Refining a nanobody against a PqqD family protein

The target was a PqqD family protein from Actinomycetota, possibly a single domain of it: MSEREGPGPEPGLNTRVKRLAGIAWRIVDEEAVLVNVKQDEVIHLDPVGSFIWSKMDGQAPMQEIADAVVEEFEVDLETALEDALVFARRLLEQGAAEVVELE

The starting design was a nanobody of 114 residues: QVQLVESGGGLVQAGGSLRLSCAASGSDKPFYEMGWYRQAPGKQRELVAAIRGGGITNYADSVKGRFTLSRDNAKNTVYLQMNSLKPEDTAVYYCNVRNRNSYWGQGTQVTVSS

Co-folded model of the target and the binder:
């Protein structure tokens, strides 16, 4: 079994998440469709989720992604932070993305 | 200027159904959150259902399993399907849409008779 660090990988403000290479995706009308061929799953994202997904390149910490959500969708920072972290956790649980370990 | 057009309210017998609709216009960006609140006479306005960016949906406990919120982002419209209606669902239902600012509809009356 793979090794794990302490409590599970709950994403936080300094967490960097990247889209997994095995996920095919495209955006149509500002909504992404993700296809996980290995697990035979299709995931549809709304415009906000698609925006966050498009920024998950393993480089930007979640704080930076949330700041971009505030500017793009004109939502308050506290809401953007909370929702971006919830969204990231869902993608991690679905096997669509992974946490980038800084080492 | 943001404008909200609510429709679908009315009088219905207990056990019946109604579908509320709220079309928002006047913003050049999608609204982050859309949903419905309600206020019965003599009571505080309460959340019924809301959907936020990323597909995060919240329902009041009293409506779970009976009401379904959905959103058409292309039309900037939110729908509330209300099934198995009860007399205690009687209230004025207010559409709420939110980005940096919060905007409210005029309200639509829902009356559920025994």
């Amino acid at each position: 079994m793979s090794e794990r660090e302490g409590p599970g990988p709950e994403p936080g403000l300094n967490t960097r998440v990247k889209r997994l290479a095995g996920i095919a995706w495209r955006i149509v009308d500002e909504e992404a469709v993700l296809v996980n061929v290995k697990q035979d799953e299709v995931i549809h994202l709304d415009p906000v989720g698609s925006f966050i997904w498009s920024k998950m390149d393993g480089q930007a910490p979640m704080q930076e992604i949330a700041d971009a959500v505030v500017e793009e969708f004109e939502v308050d920072l506290e809401t953007a932070l909370e929702d971006a972290l919830v969204f990231a956790r869902r993608l991690l649980e679905q096997g669509a993305a992974e946490v980038v370990e800084l080492e | 200027q943001v404008q909200l057009v609510e429709s679908g309210g009315g009088l219905v017998q207990a056990g019946g159904s109604l579908r509320l609709s709220c079309a928002a216009s006047g913003s050049d960006k999608p609204f982050y959150e859309m949903g419905w609140y309600r206020q019965a006479p003599g009571k505080q306005r309460e959340l019924v259902a809301a959907i936020r960016g990323g597909g995060i949906t919240n329902y009041a406990d009293s409506v779970k399993g009976r009401f379904t919120l959905s959103r058409d982002n292309a039309k900037n419209t939110v729908y509330l399907q209300m099934n198995s209606l009860k007399p205690e669902d009687t209230a004025v239902y207010y559409c709420n849409v939110r980005n940096r600012n919060s905007y409210w509809g005029q309200g639509t009356q829902v009356t559920v008779s025994s």

Every structure and effect described here was computed, not measured. Residues are numbered sequentially along each chain, without an antibody numbering scheme.

The nanobody sat on a largely helical, acidic face of the target. In CDR1, K29 met target E72 and E74, while Y32 lay against V48, V75, T79 and D83. In CDR2, R52 paired with target D83, I56 rested on D83 and V86, and the backbones of G54 and G55 hydrogen-bonded to D46. Framework R71 paired with target D46, and N73 reached E31 and P47. In CDR3, R98 paired with target D76 and R100 lay against E74. This design was the first lead.

Step 1. K29N in CDR1 was predicted to be tolerated, with no real change. Lysine had hydrogen-bonded to the backbone of target E72 and leaned on E74, whereas the shorter asparagine only grazed E74. Binder R52 also lost its packing against D83. The lysine's contacts seemed dispensable, but with nothing gained, the current lead stayed.

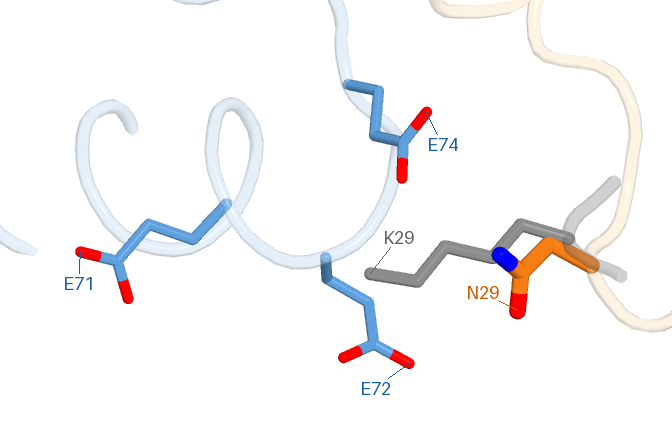
K29N near target E71, E72 and E74, with the old side chain in gray, the new one in orange and target residues in blue. Each close-up shows one of several predicted models, with close polar atoms joined by dashes; the description keeps to bonds found in a majority of the models.

Step 2. R52K in CDR2 together with R98L in CDR3 was disfavored by the calculation. The arginines had formed salt bridges with target D83 and D76, respectively, and the variant could not be placed reliably. Lysine keeps the charge with fewer hydrogen-bond donors, and leucine removes it, but either substitution could have been responsible. Both were dropped.

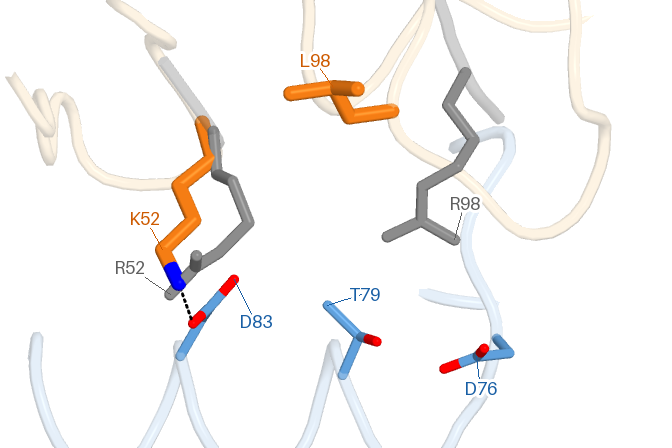
R52K and R98L with target D76, T79 and D83.

Step 3. Y32T in CDR1 was predicted to be highly damaging. Tyrosine had covered target V48, V75 and T79 and hydrogen-bonded to D83, while the threonine variant had no dependable pose. Threonine also has a hydroxyl, but was probably too short to fill the space or reach the aspartate. The lead kept tyrosine.

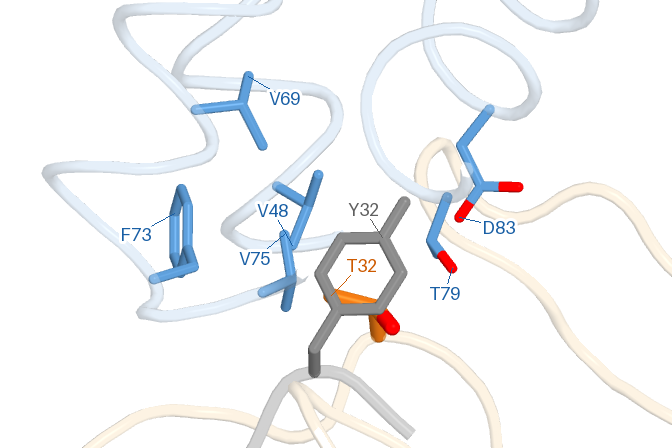
Y32T among target V48, V75, T79 and D83.

Step 4. G55Y in CDR2 was expected to hurt. The new ring lay against target I43, L45, F87 and R90, and binder Y32 gained contact with V69, but the backbone hydrogen bond from position 55 to target D46 disappeared. Accommodating so large a ring may have shifted the loop, and the substitution was set aside.

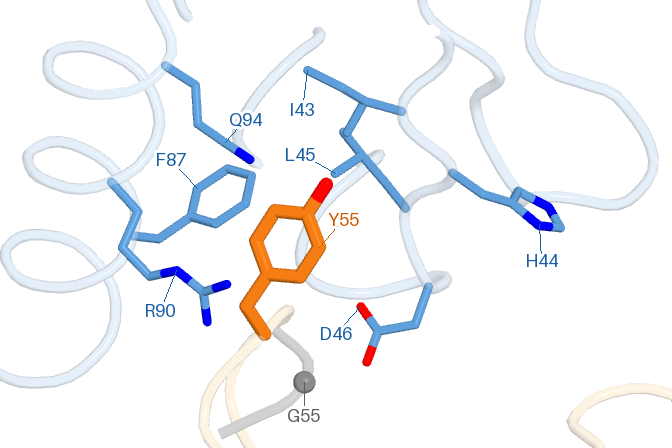
G55Y with target I43, L45, D46, F87 and R90.

Step 5. The calculation disfavored N99H in CDR3. Asparagine had brushed target F73 and E74, histidine brushed only E74, and binder N73 lost its contact with P47. These small differences did not clearly explain the result. The lead was unchanged.

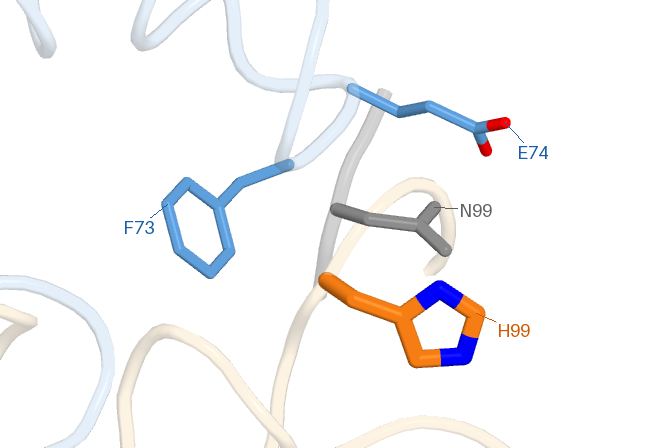
N99H beside target F73 and E74.

Step 6. Y32F was predicted to be damaging, and gave no trustworthy pose. Phenylalanine retains the ring that had lain on target V48 and V75 but lacks the hydroxyl, which suggested that the hydrogen bond to D83 mattered. Tyrosine stayed.

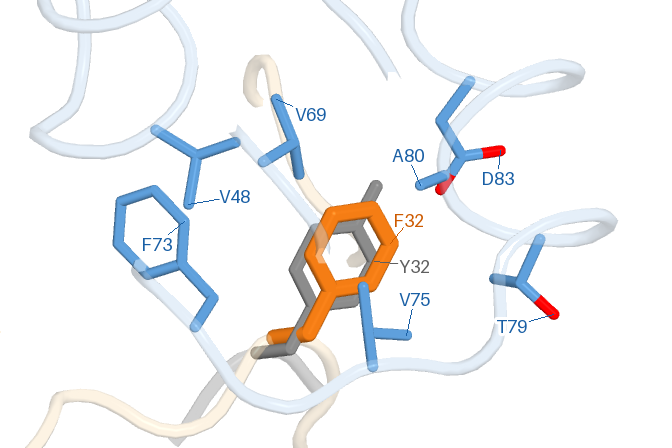
Y32F among target V48, V75, T79 and D83.

Step 7. N99G was predicted to be tolerated, leaving the design about level with the current lead. Glycine skimmed target E74 and V75 instead of F73 and E74. Binder R52 lost its packing on D83, R98 its salt bridge to D76, and R100 its backbone hydrogen bond to E74. Why these losses cost so little was unclear, and glycine was not adopted.

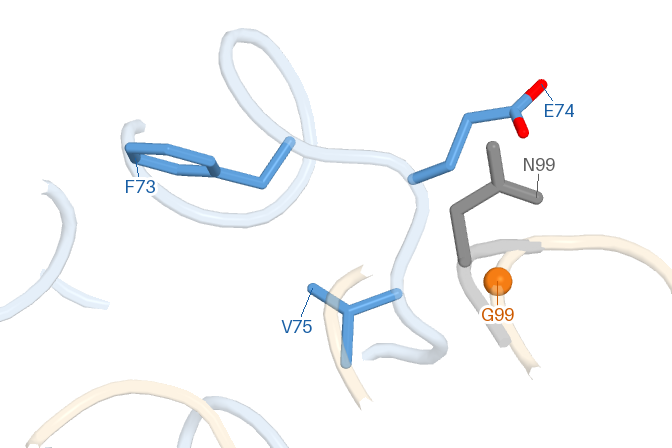
N99G beside target F73, E74 and V75.

Step 8. Y32R was strongly disfavored by the calculation, with no reliable placement on the target. Arginine could in principle pair with target D83, but a flexible, charged chain was probably a poor replacement for a ring lying against V48 and V75. It was discarded.

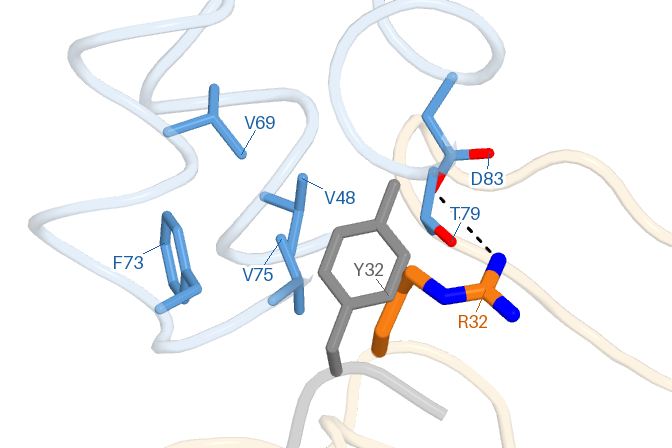
Y32R with target V48, V75, T79 and D83.

Step 9. Combining Y32F with G55E was expected to hurt badly. Tyrosine's hydrogen bond to target D83 was no longer possible, and the uncertain pose left the fate of the backbone bond from position 55 to D46 unknown. The setback exceeded that of Y32F alone, suggesting that glutamate added a cost in this background. Neither was kept.

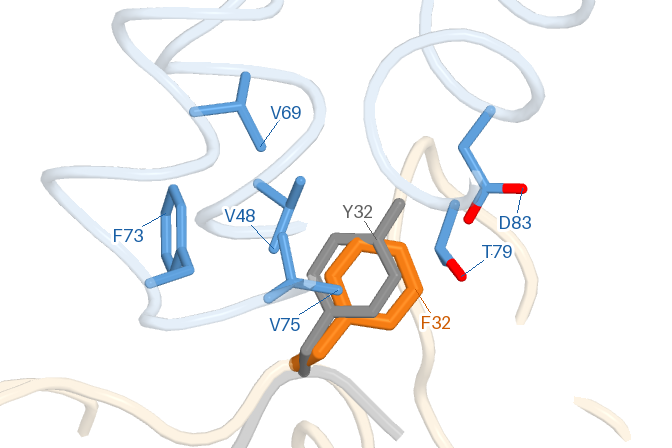
Y32F, one of the two substitutions, with target V48, V75, T79 and D83.

Step 10. Y32K was predicted to be severely damaging and left the pose unresolved. As with arginine, a positive charge apparently could not replace tyrosine's combination of a flat surface for the target valines and a hydroxyl for D83. The starting design remained the lead.

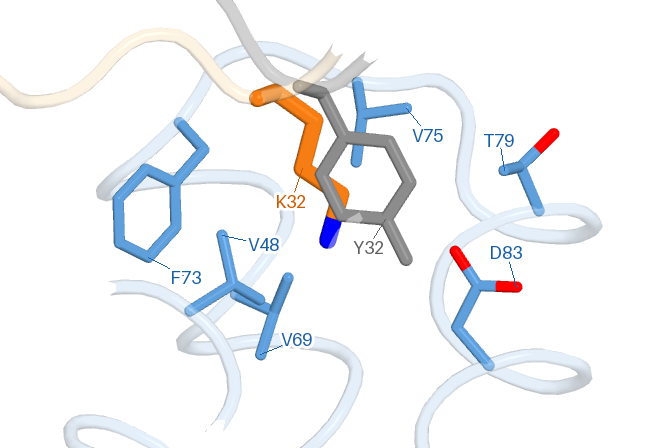
Y32K with target V48, V75, T79 and D83.

Step 11. P30I in CDR1 was favored by the calculation. Proline had made only glancing contact with target F73, whereas isoleucine settled against both P47 and F73. Its branched hydrocarbon side chain probably covered this nonpolar patch better. This variant became the current lead.

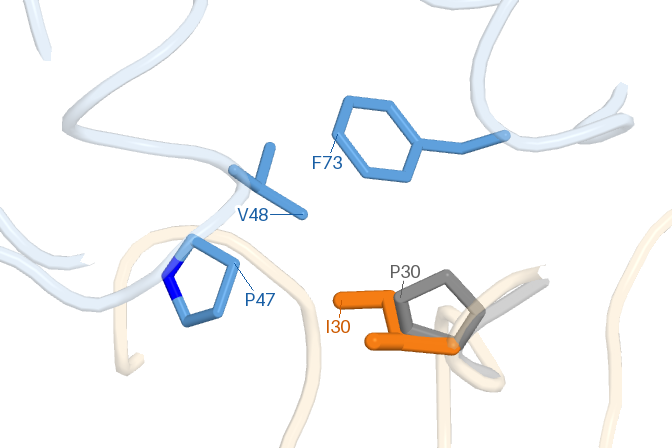
P30I with target P47, V48 and F73.

Step 12. R100F in CDR3 was expected to hurt greatly. Phenylalanine kept arginine's backbone hydrogen bond and packing with target E74, and added contact with V75 and D76. The broader contact evidently did not compensate, perhaps because a positive charge had been removed beside two acidic residues. Arginine was retained.

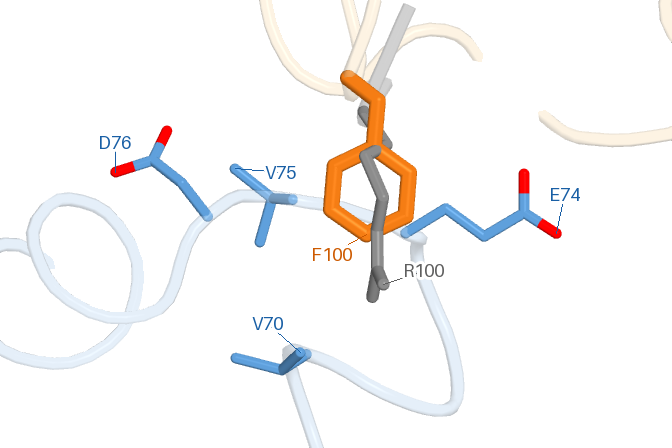
R100F against target E74, V75 and D76.

Step 13. The calculation strongly disfavored K29F. In the current lead, lysine had hydrogen-bonded to the backbone of target E72 and formed a salt bridge with E74, while the variant had no credible pose. Since asparagine had been tolerated earlier, the likelier problem was a bulky nonpolar ring among glutamates. Lysine stayed.

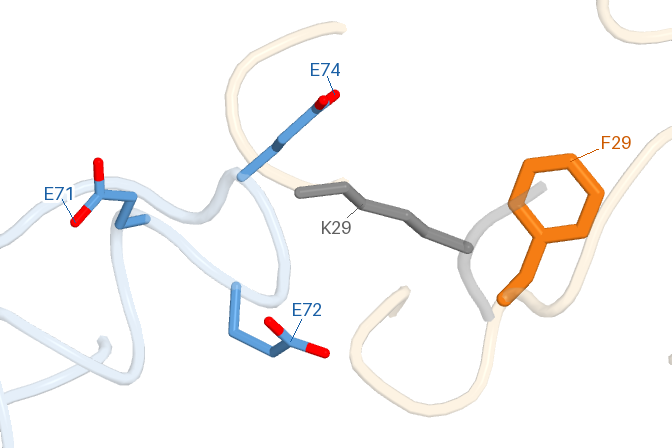
K29F, laid onto the earlier design's pose, near target E71, E72 and E74.

Step 14. G55I with N99Y was predicted to be very damaging. Glycine's backbone had bonded to target D46 and asparagine had lightly touched F73 and E74, but the variant could not be positioned with confidence. Both substitutions added bulk, and their effects could not be separated. Neither entered the lead.

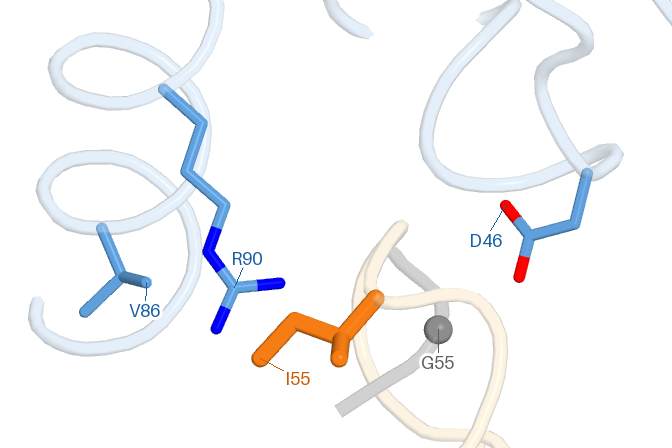
G55I, one of the two substitutions, with target D46, V86 and R90.

Step 15. G54V in CDR2 with N99R in CDR3 was predicted to be advantageous. Valine kept glycine's backbone hydrogen bond to target D46, added one to R90, and nestled against V48, D83 and F87. Arginine turned asparagine's faint contact with E74 into a salt bridge. Binder R52 gained a salt bridge to E82, while K29 gave up its packing and salt bridge with E74. Either the added nonpolar packing or the new charge pairing could have helped, and both substitutions were carried forward.

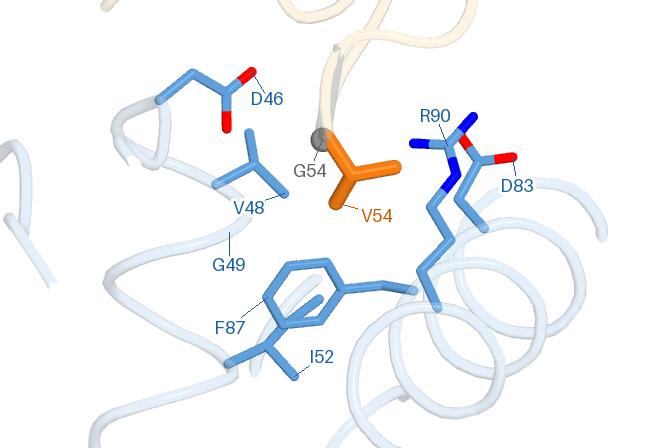
G54V, one of the two substitutions, with target D46, V48, D83, F87 and R90.

Step 16. G55D was expected to help. In the current lead, glycine had only grazed target D46 and R90. Aspartate lay against D46, bringing two negative charges together, which would normally be unfavorable. Elsewhere, binder R99 gained a hydrogen bond to the backbone of E72 and contact with F73, while I30 lost contact with F73. The local chemistry did not explain the gain, though the adjustment around R99 may have contributed. The substitution was kept.

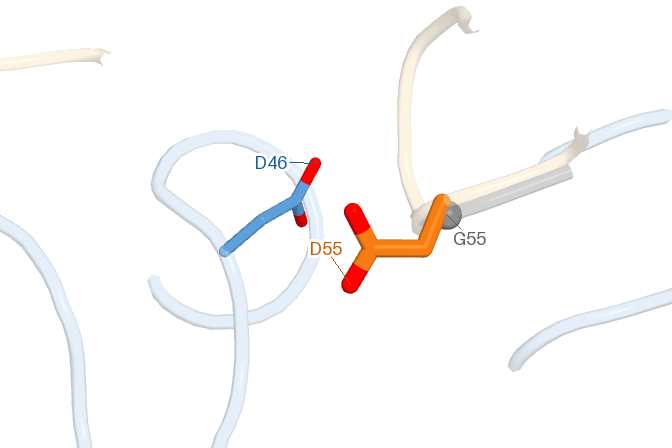
G55D beside target D46.

The best design overall carried P30I, G54V, G55D and N99R. It was strongly favored over the start, and its interface was predicted with confidence.

Its sequence was: QVQLVESGGGLVQAGGSLRLSCAASGSDKIFYEMGWYRQAPGKQRELVAAIRGVDITNYADSVKGRFTLSRDNAKNTVYLQMNSLKPEDTAVYYCNVRRRNSYWGQGTQVTVSS

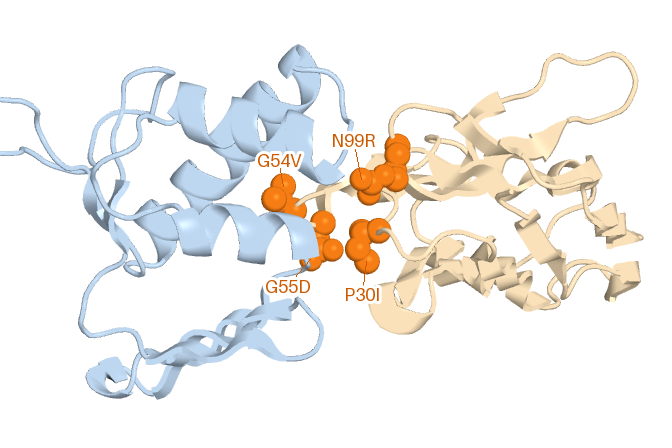
The final complex, with the target in pale blue, the binder in pale orange and the side chains that differ from the start as orange spheres.

For this target, the predictions favored a nonpolar center surrounded by positive charges. Binder position 32 called for tyrosine, with its ring against target V48, F73 and V75 and its hydroxyl at D83. Isoleucine suited position 30 beside target P47, and I56 rested on V86. Valine at 54, against V48 and F87, and arginine at 99, against E74, were favored as a pair. Binder R52, R71 and R98 met target E82 and D83, D46, and D76, respectively, and arginine was preferred to phenylalanine at 100. Aspartate was favored at 55 in the late lead, for unclear reasons. The calculations argued against replacing Y32, changing R52 and R98 together, or placing the tested rings at 29, 55, 99 or 100, even where they made more contact.